# Designing a minibinder against a DUF1330 protein

The target is a DUF1330 domain-containing protein from Actibacterium mucosum. Its site spans a helical face, neighboring strands and the C-terminal tail. Every structure and binding outcome here is a computer prediction, not a measurement.

Target sequence: MFEFAVGKAVEGKEEQLFGQYFPQVGPIVGSHGGRPVGGFQVLSYPAGSAEVAFGALFLWPSRAAYDALHADEAFKAVVPLRDEAMSVLNSGNFFDTGAGAEVTLDPAQTYAIVMADHPIEGALLALPAATDTQGRDFAGKTLSILPAETAPECDTRFEIRMNPPA

Starting binder, 86 residues: GIEAYVKVRFEPDPDDPDESVYIFDVKAVDDDGNTAKATRTVLAKLFVSKLHVYMYIFNLAMEEAAQLPGDLTKIHFDLEGLDPNL

Backbone model:
């Protein structure tokens, strides 16, 4: 199960978020089976939405594992460090992993992430919303990733630059 | 538990005088001294901010720790070698 998350750091607190919170939360996330799959810069975000500057995909073994993280007292203890350093956070958006080959995105290219009722034609990757996303921002949507130059103009479009693969 | 360490160096690209690279040294070590290591060389221009470097090294740390049996308990970043202008 993929988790899609986007956000923005408080100006001047980027090192607190990434240099202090990430090293502390990583082991806790890992203890519940969570894995970061890819991070990205947000170059543009949907019109009328909150500004976001970065995002990530996480892989979770189940929704129960994600919920167990949020109930973990060690996680709760580090959350204030994150909340002080983030001005926007939109997380807990779940998508099915699907069956198939892995797709490697070129970090030198600009891609679009488009949220729509159906996969976008020409998508390199298309992930339907997980069945337990009810009441989430992208419930019932399909996450499509495709080259930005071929992506449709729409109100659900993120333009991204992927980090290099680990 | 497992502890992961990531260190960055910023150097000229030996194959292109107009480019620079980051060299990331990642190491995971368990309580018995069993070690997993990797090195990654990446064109510096692919990282447009310190944020992207942090996100990348977080992924490196998690991935390298997964090479050892057991649980990751601590992550250490050493960014003294980062481009000071980034």
């Amino acid at each position: 199960m993929f988790e899609f998350a986007v956000g923005k750091a408080v100006e001047g607190k980027e090192e607190q978020l990434f240099g202090q919170y990430f090293p502390q939360v990583g082991p806790i996330v890992g203890s519940h089976g969570g894995r970061p799959v890819g991070g990205f810069q947000v170059l543009s975000y949907p019109a009328g939405s909150a500004e976001v500057a970065f995002g990530a995909l996480f892989l979770w073994p189940s929704r129960a594992a994600y919920d167990a993280l949020h109930a973990d007292e060690a996680f709760k203890a580090v959350v204030p460090l994150r909340d002080e350093a983030m001005s926007v956070l939109n997380s807990g958006n779940f998508f099915d992993t699907g069956a198939g080959a892995e797709v490697t995105l070129d970090p030198a290219q600009t891609y679009a992430i488009v949220m729509a009722d159906h996969p976008i034609e020409g998508a390199l990757l298309a992930l339907p919303a997980a069945t337990d996303t009810q009441g989430r921002d992208f419930a019932g949507k399909t996450l499509s990733i495709l080259p930005a130059e071929t992506a449709p103009e729409c109100d659900t479009r993120f333009e991204i630059r992927m980090n290099p693969p680990a | 538990g497992i502890e992961a360490y990531v260190k960055v160096r910023f150097e000229p690209d030996p194959d292109d005088p107009d480019e620079s690279v980051y060299i990331f040294d990642v190491k995971a070590v368990d309580d018995d001294g069993n070690t997993a290591k990797a090195t990654r060389t990446v064109l510096a221009k692919l990282f447009v901010s310190k944020l992207h470097v942090y996100m990348y090294i977080f992924n490196l740390a998690m991935e390298e720790a997964a090479q050892l049996p057991g649980d990751l308990t601590k992550i250490h970043f050493d960014l003294e070698g980062l481009d000071p202008n980034l």

All mutations are in the binder. Each design is built on and compared with the working design, the best so far, and replaces it only if predicted to be better.

## Phe47Trp, Tyr56Asn, Phe58Trp

Problem. Is this variant predicted to be better, worse or tied?

Solution. Far worse, with no reliable pose. Loop residue Phe47 and helix residue Tyr56 normally rest on target Pro164, and binder Phe58 on target Phe22, Gly26 and Pro36. Two rings grow and one disappears, so crowding or lost packing could be responsible.

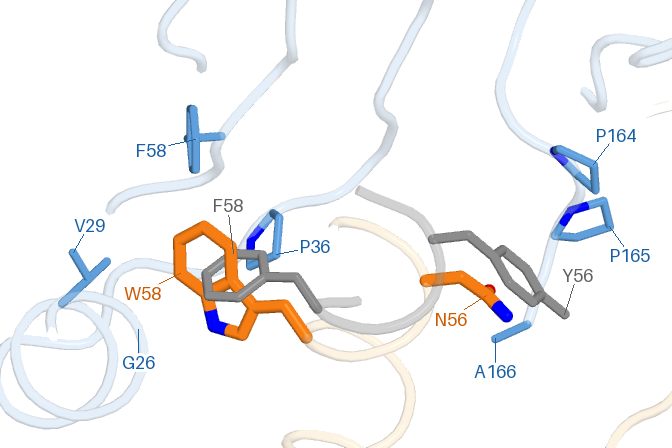
Phe58Trp and Tyr56Asn near target Pro36 and Pro164, with old side chains gray, new ones orange and target residues blue. These views use one predicted model apiece and draw its polar contacts as dashes; the text follows the consensus of the predictions, so the two can differ.

## Phe47Asn, Leu60Phe, Ile75Phe

Problem. Is this variant expected to bind worse?

Solution. Yes, far worse, and its placement is uncertain. Asn47 removes the ring that covers target Pro164. Bulkier phenylalanines may also fit poorly where helix residue Leu60 meets target Ala166 and strand residue Ile75 meets target Pro23 and Pro27.

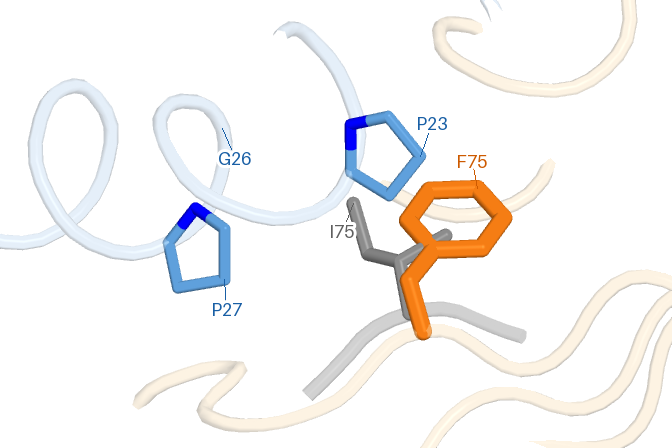
Ile75Phe beside target Pro23, Gly26 and Pro27.

## Tyr54Trp, Ile75Tyr

Problem. How would these mutations change predicted engagement with the target?

Solution. They weaken it, and the binder shifts. Helix position 54 trades target Phe18 and Gly19 for Glu14. Tyr75 leaves the target prolines for Glu15 and Gly19, hydrogen bonding to the latter's backbone. Binder Val42 loses target Pro164, and the new contacts apparently fail to compensate.

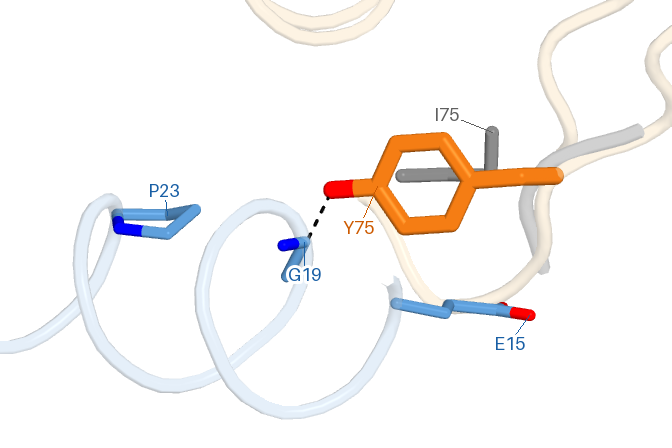
Ile75Tyr near target Glu15, Gly19 and Pro23, with the old binder laid onto the new pose.

## Lys50Met, Ile75Leu

Problem. Which predicted label fits this variant: better, worse or tie?

Solution. Worse. Helix position 50 has no lasting target contact with either side chain. As the pose shifts, Leu75 exchanges target Pro23 and Pro27 for packing and a backbone hydrogen bond at Gly19. Binder Val42 again loses target Pro164, which may contribute.

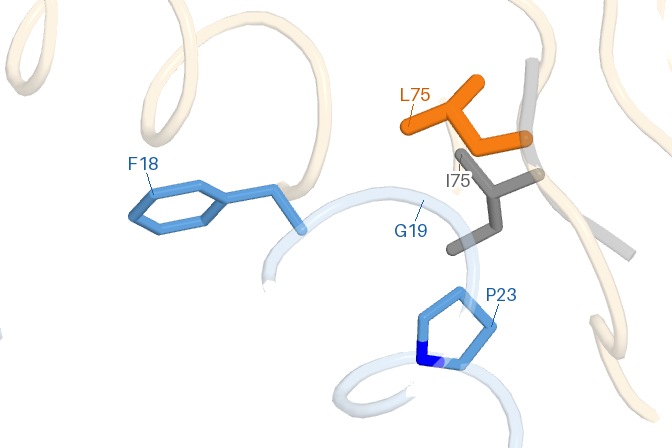
Ile75Leu near target Phe18, Gly19 and Pro23, with the old binder laid onto the new pose.

## Tyr56Phe, Leu72Met

Problem. Is this variant predicted to bind worse?

Solution. Yes, far worse, without a dependable pose. Position 56 loses only a hydroxyl beside target Pro164, and Met72 replaces a loop leucine against target Pro27. The contacts do not explain why such mild changes cost so much.

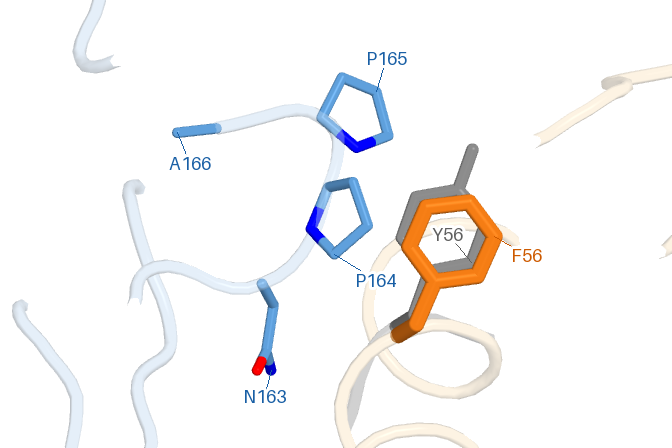
Tyr56Phe beside target Asn163, Pro164, Pro165 and Ala166.

## Ala36Ile, Thr73Gly

Problem. What would these mutations do to modelled engagement?

Solution. They strengthen it greatly, and both enter the working design. Strand position 36 makes no steady target contact before or after. Loop residue Thr73 only grazes target Pro27, whereas Gly73 hydrogen bonds through its backbone to target Gln24. The binder repositions, bringing Val48 against target Leu43 and Arg161. Glycine may allow a closer approach and isoleucine may steady the strand, but their effects cannot be separated.

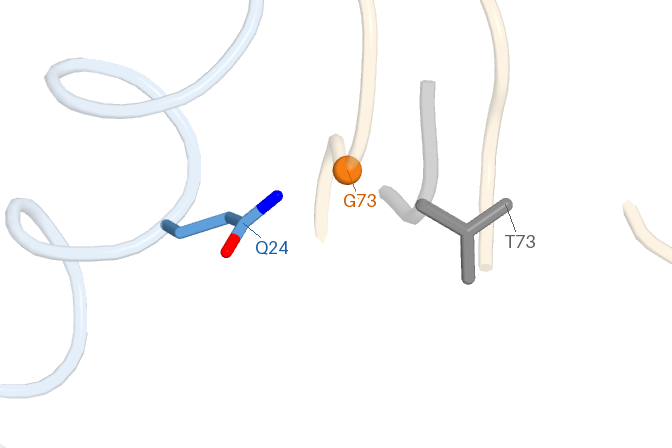
Thr73Gly beside target Gln24, with the old binder laid onto the new pose.

## Leu46Tyr, His52Thr, Phe58Ile

Problem. Does the prediction make this variant better, worse or tied?

Solution. Far worse, with a shifted pose. Tyr46 adds target Pro107 to its loop contacts, and Ile58 retains target Phe22 and Pro23. In the helix, Thr52 forfeits histidine's hydrogen bonds to target Gln41, Met162 and Asn163, plausibly the main cost.

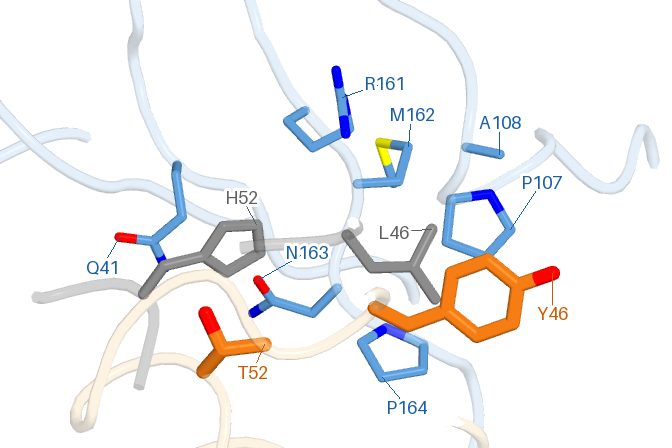
His52Thr and Leu46Tyr among target Gln41, Pro107, Met162, Asn163 and Pro164.

## Tyr54Lys, Asn59Glu, His76Tyr

Problem. Is this variant expected to bind worse?

Solution. No, better, and all three mutations join the working design. Binder Tyr54 lies against target Glu14, Glu15 and Phe18; lysine suits this acidic patch and forms a salt bridge with Glu14. Further along the helix, Asn59 scarcely reaches target Asn163, while the longer glutamate hydrogen bonds to it. Strand position 76 has no steady contact either way. The new polar pairings probably help, though neither is tested alone.

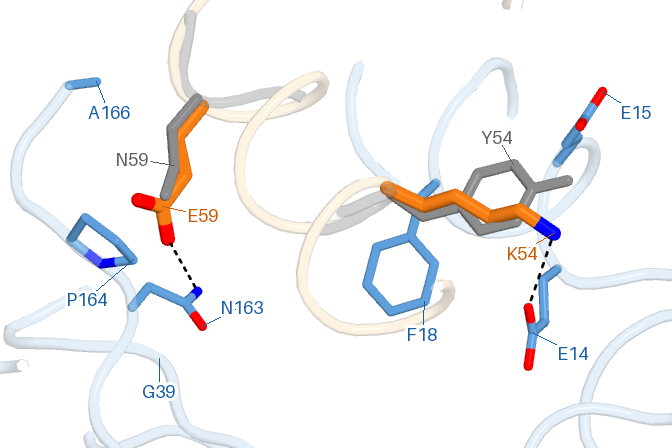
Tyr54Lys and Asn59Glu with target Glu14, Glu15, Phe18 and Asn163.

## Leu51Tyr, Glu59Asp, Ile75Pro

Problem. How would these mutations alter predicted engagement?

Solution. They weaken it sharply. Helix residue Leu51 sits among target Glu14, Phe18, Gln41, Ala53 and Phe54; tyrosine reaches Ala9 but loses the last three. The shorter Asp59 drops the bond to target Asn163. Pro75, lacking an amide hydrogen, loses isoleucine's backbone bond to target Gly19. Any of these could matter.

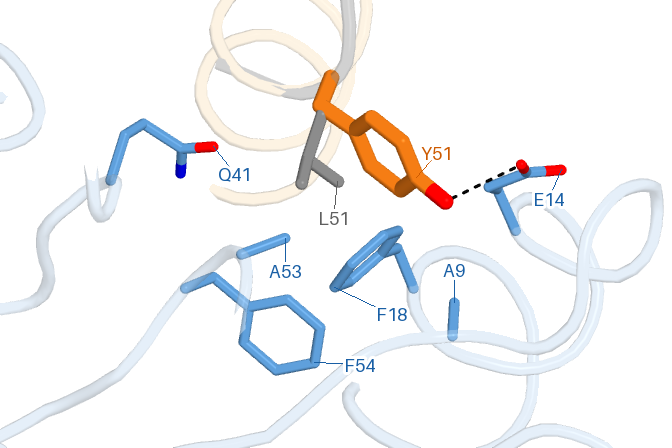
Leu51Tyr among target Ala9, Glu14, Phe18, Gln41, Ala53 and Phe54.

## Val48Phe, Leu72Gln

Problem. Should this variant be tagged better, worse or tie in the model?

Solution. Far worse. Loop residue Val48 fits against target Gln41, Leu43 and Arg161, but phenylalanine keeps only Arg161, suggesting it is too large. Neighboring binder Lys45 and Ser49 lose their hydrogen bonds. Gln72 still touches target Pro23, though with a more polar side chain.

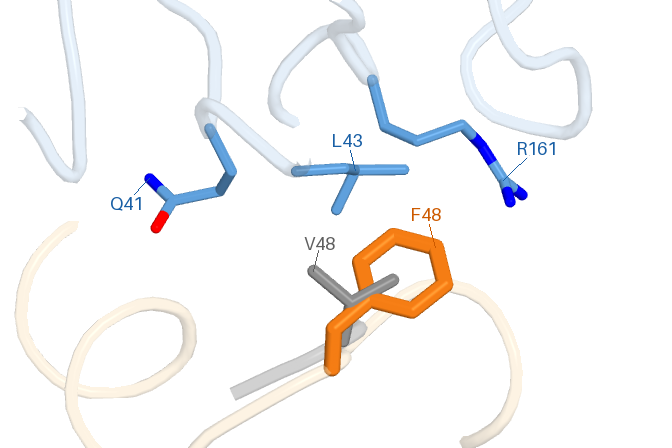
Val48Phe beside target Gln41, Leu43 and Arg161.

## Arg40Leu, His52Asp, Phe58Leu

Problem. Is this variant predicted to bind worse?

Solution. Yes, far worse, and no trustworthy pose emerges. Leucine's side chain cannot reproduce strand residue Arg40's hydrogen bond to the target Ala166 backbone. Asp52 may be unable to replace histidine at target Met162 and Asn163, and Leu58 offers less surface to target Phe18, Phe22 and Pro23.

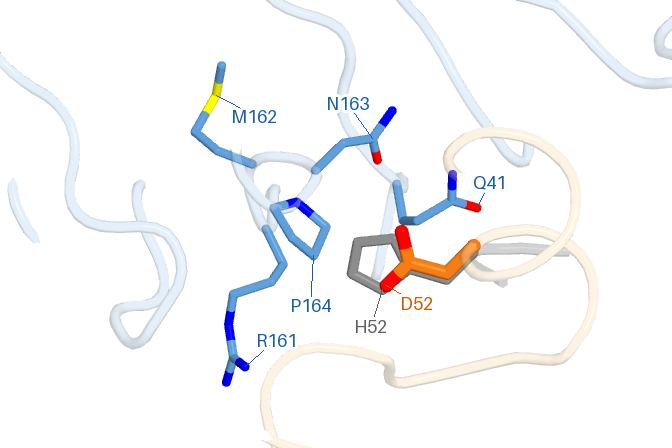
His52Asp beside target Gln41, Met162, Asn163 and Pro164.

## Ile23Val, Asp71Leu, Tyr76Asp

Problem. What happens to computed engagement with these mutations?

Solution. It weakens greatly. Loop position 71 loses its contact with target Pro27, while strand positions 23 and 76 have no steady contact before or after. Binder Ser49 and Leu51 also lose target Gln41, which local contacts do not explain.

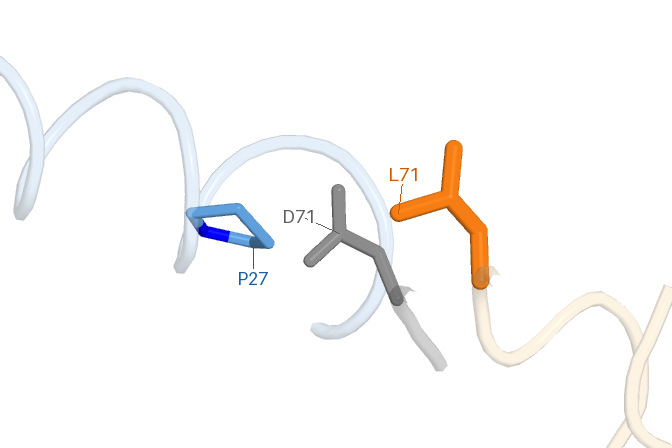
Asp71Leu near target Pro27.

## Glu59Pro, Leu72Phe, Lys74Arg

Problem. Is the forecast for this variant better, worse or a tie?

Solution. Far worse. Pro59 loses target Asn163 and may distort the helix. Phe72 leaves target Pro23 and merely brushes Gly19. Strand residue 74 swaps target Gln20 for a salt bridge with Glu15, but binder Lys54 loses its own with target Glu14.

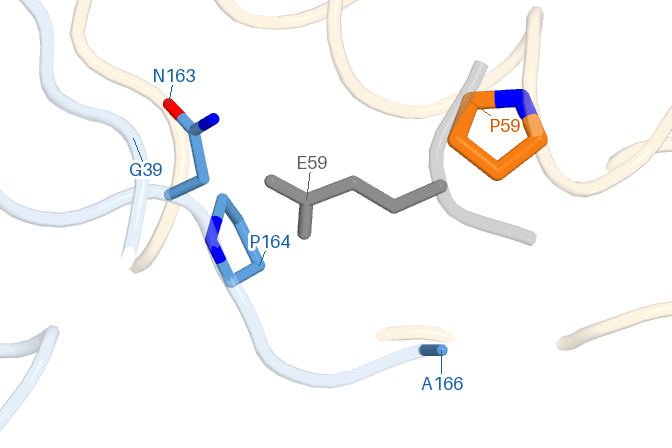
Glu59Pro near target Gly39, Asn163, Pro164 and Ala166.

## Val42Met, Leu51Met

Problem. Is this variant expected to bind worse?

Solution. No, about equally, so the working design stays. Strand position 42 still packs against target Pro164. Met51 keeps all of leucine's target partners except Gln41. Flexible, nonpolar methionine apparently suits both spots.

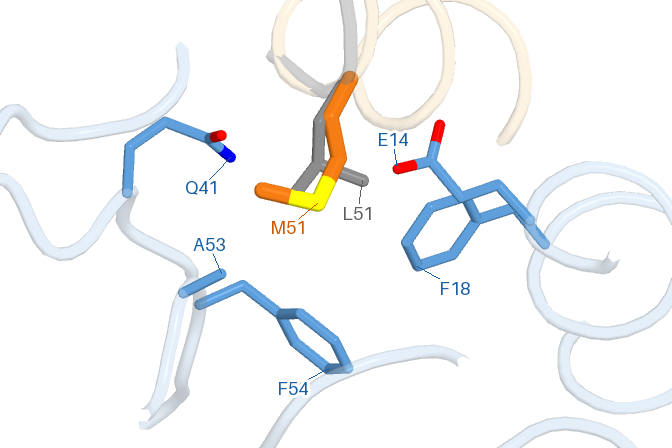
Leu51Met among target Glu14, Phe18, Gln41, Ala53 and Phe54.

## Phe47Tyr, Phe77Leu

Problem. How would these mutations affect predicted engagement?

Solution. They weaken it severely, leaving the pose unresolved. Tyr47 adds a hydroxyl to the ring on target Pro164. Leu77 removes a strand ring that covers target Glu15, Phe18 and Gly19. Either could spoil the fit.

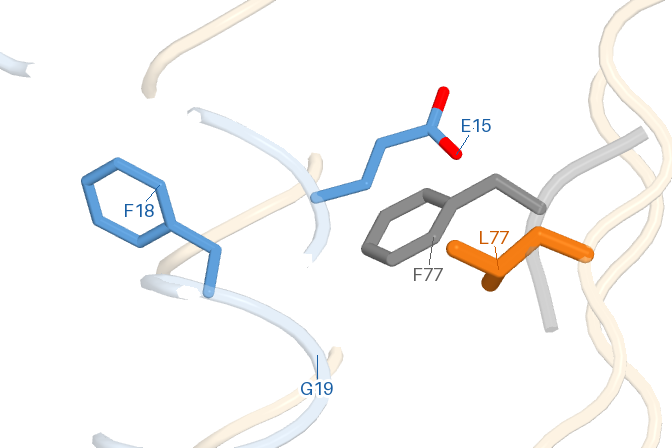
Phe77Leu near target Glu15, Phe18 and Gly19, with the variant laid onto the earlier design's pose.

## Met55Ser, Gly73Asn, Phe77Tyr

Problem. Which predicted tag suits this variant: better, worse or tie?

Solution. Far worse. Helix residue Met55 packs against target Phe18, Phe54 and Asn163, a space serine seems too small to fill. Asn73 loses the backbone bond to target Gln24, and Tyr77 retains only target Glu15. Two binder side chains thus retreat from target Phe18 together.

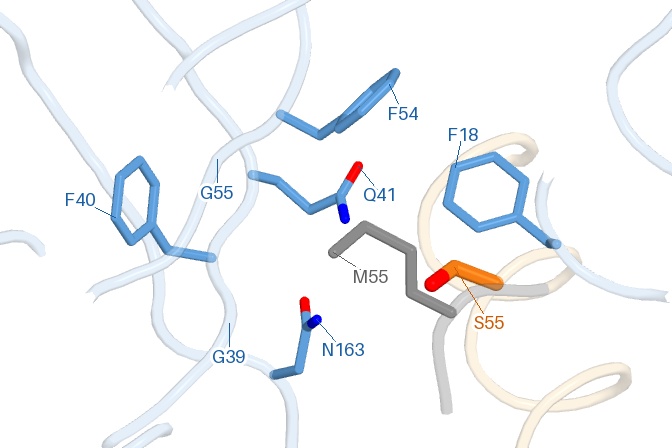
Met55Ser near target Phe18, Gln41, Phe54 and Asn163.

## Arg40Leu, Ser49Asn, Asp71Leu

Problem. Is this variant predicted to bind worse?

Solution. Yes, far worse. Leu40 gives up the hydrogen bond to target Ala166, loop residue Asn49 loses serine's bond to target Gln41, and Leu71 leaves target Pro27. New packing on Ala166 by binder Leu60 and Glu63 apparently cannot make up the loss.

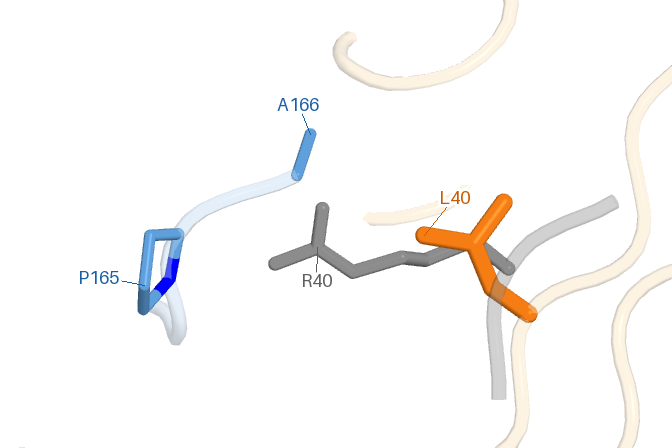
Arg40Leu beside target Pro165 and Ala166.

## The final design

The best design carries Ala36Ile, Tyr54Lys, Asn59Glu, Thr73Gly and His76Tyr. It is predicted to bind far better than the start, with a confidently modelled interface.

Final sequence: GIEAYVKVRFEPDPDDPDESVYIFDVKAVDDDGNTIKATRTVLAKLFVSKLHVKMYIFELAMEEAAQLPGDLGKIYFDLEGLDPNL

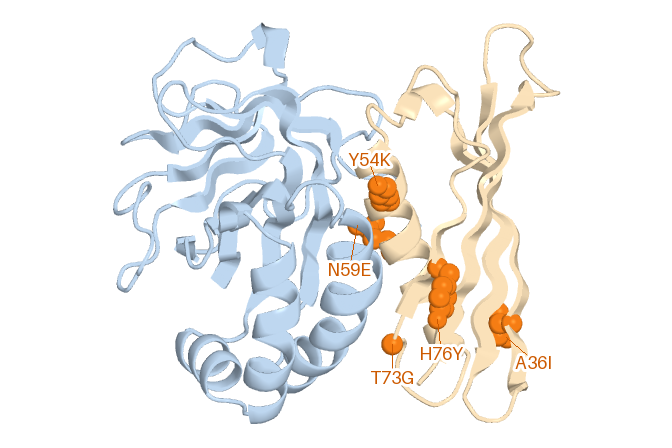
The final complex, with the target pale blue, the binder pale orange and side chains that differ from the start as orange spheres.

## What this target wants

The predictions favor nonpolar packing on two target patches. Binder Leu51, Met55, Phe58 and Phe77 surround target Phe18, while binder Val42, Leu46, Phe47 and Tyr56 cover target Pro164. Methionine is tolerated at binder positions 42 and 51, and compact Val48 suits the space by target Leu43.

They also favor polar partners with the right reach: binder Lys54 for target Glu14, binder His52 and Glu59 for target Asn163, binder Ser49 for target Gln41, and binder Arg40 for the target Ala166 backbone. Binder Gly73 and Ile75 add backbone bonds to the target helix.

The predictions disfavor aromatic bulk at binder positions 48 and 51, a small residue at 55, proline at 59 or 75, leucine at 40 or 71, and replacement of Phe47, His52, Phe58 or Phe77. Because every design combines mutations, each single-position preference remains an inference.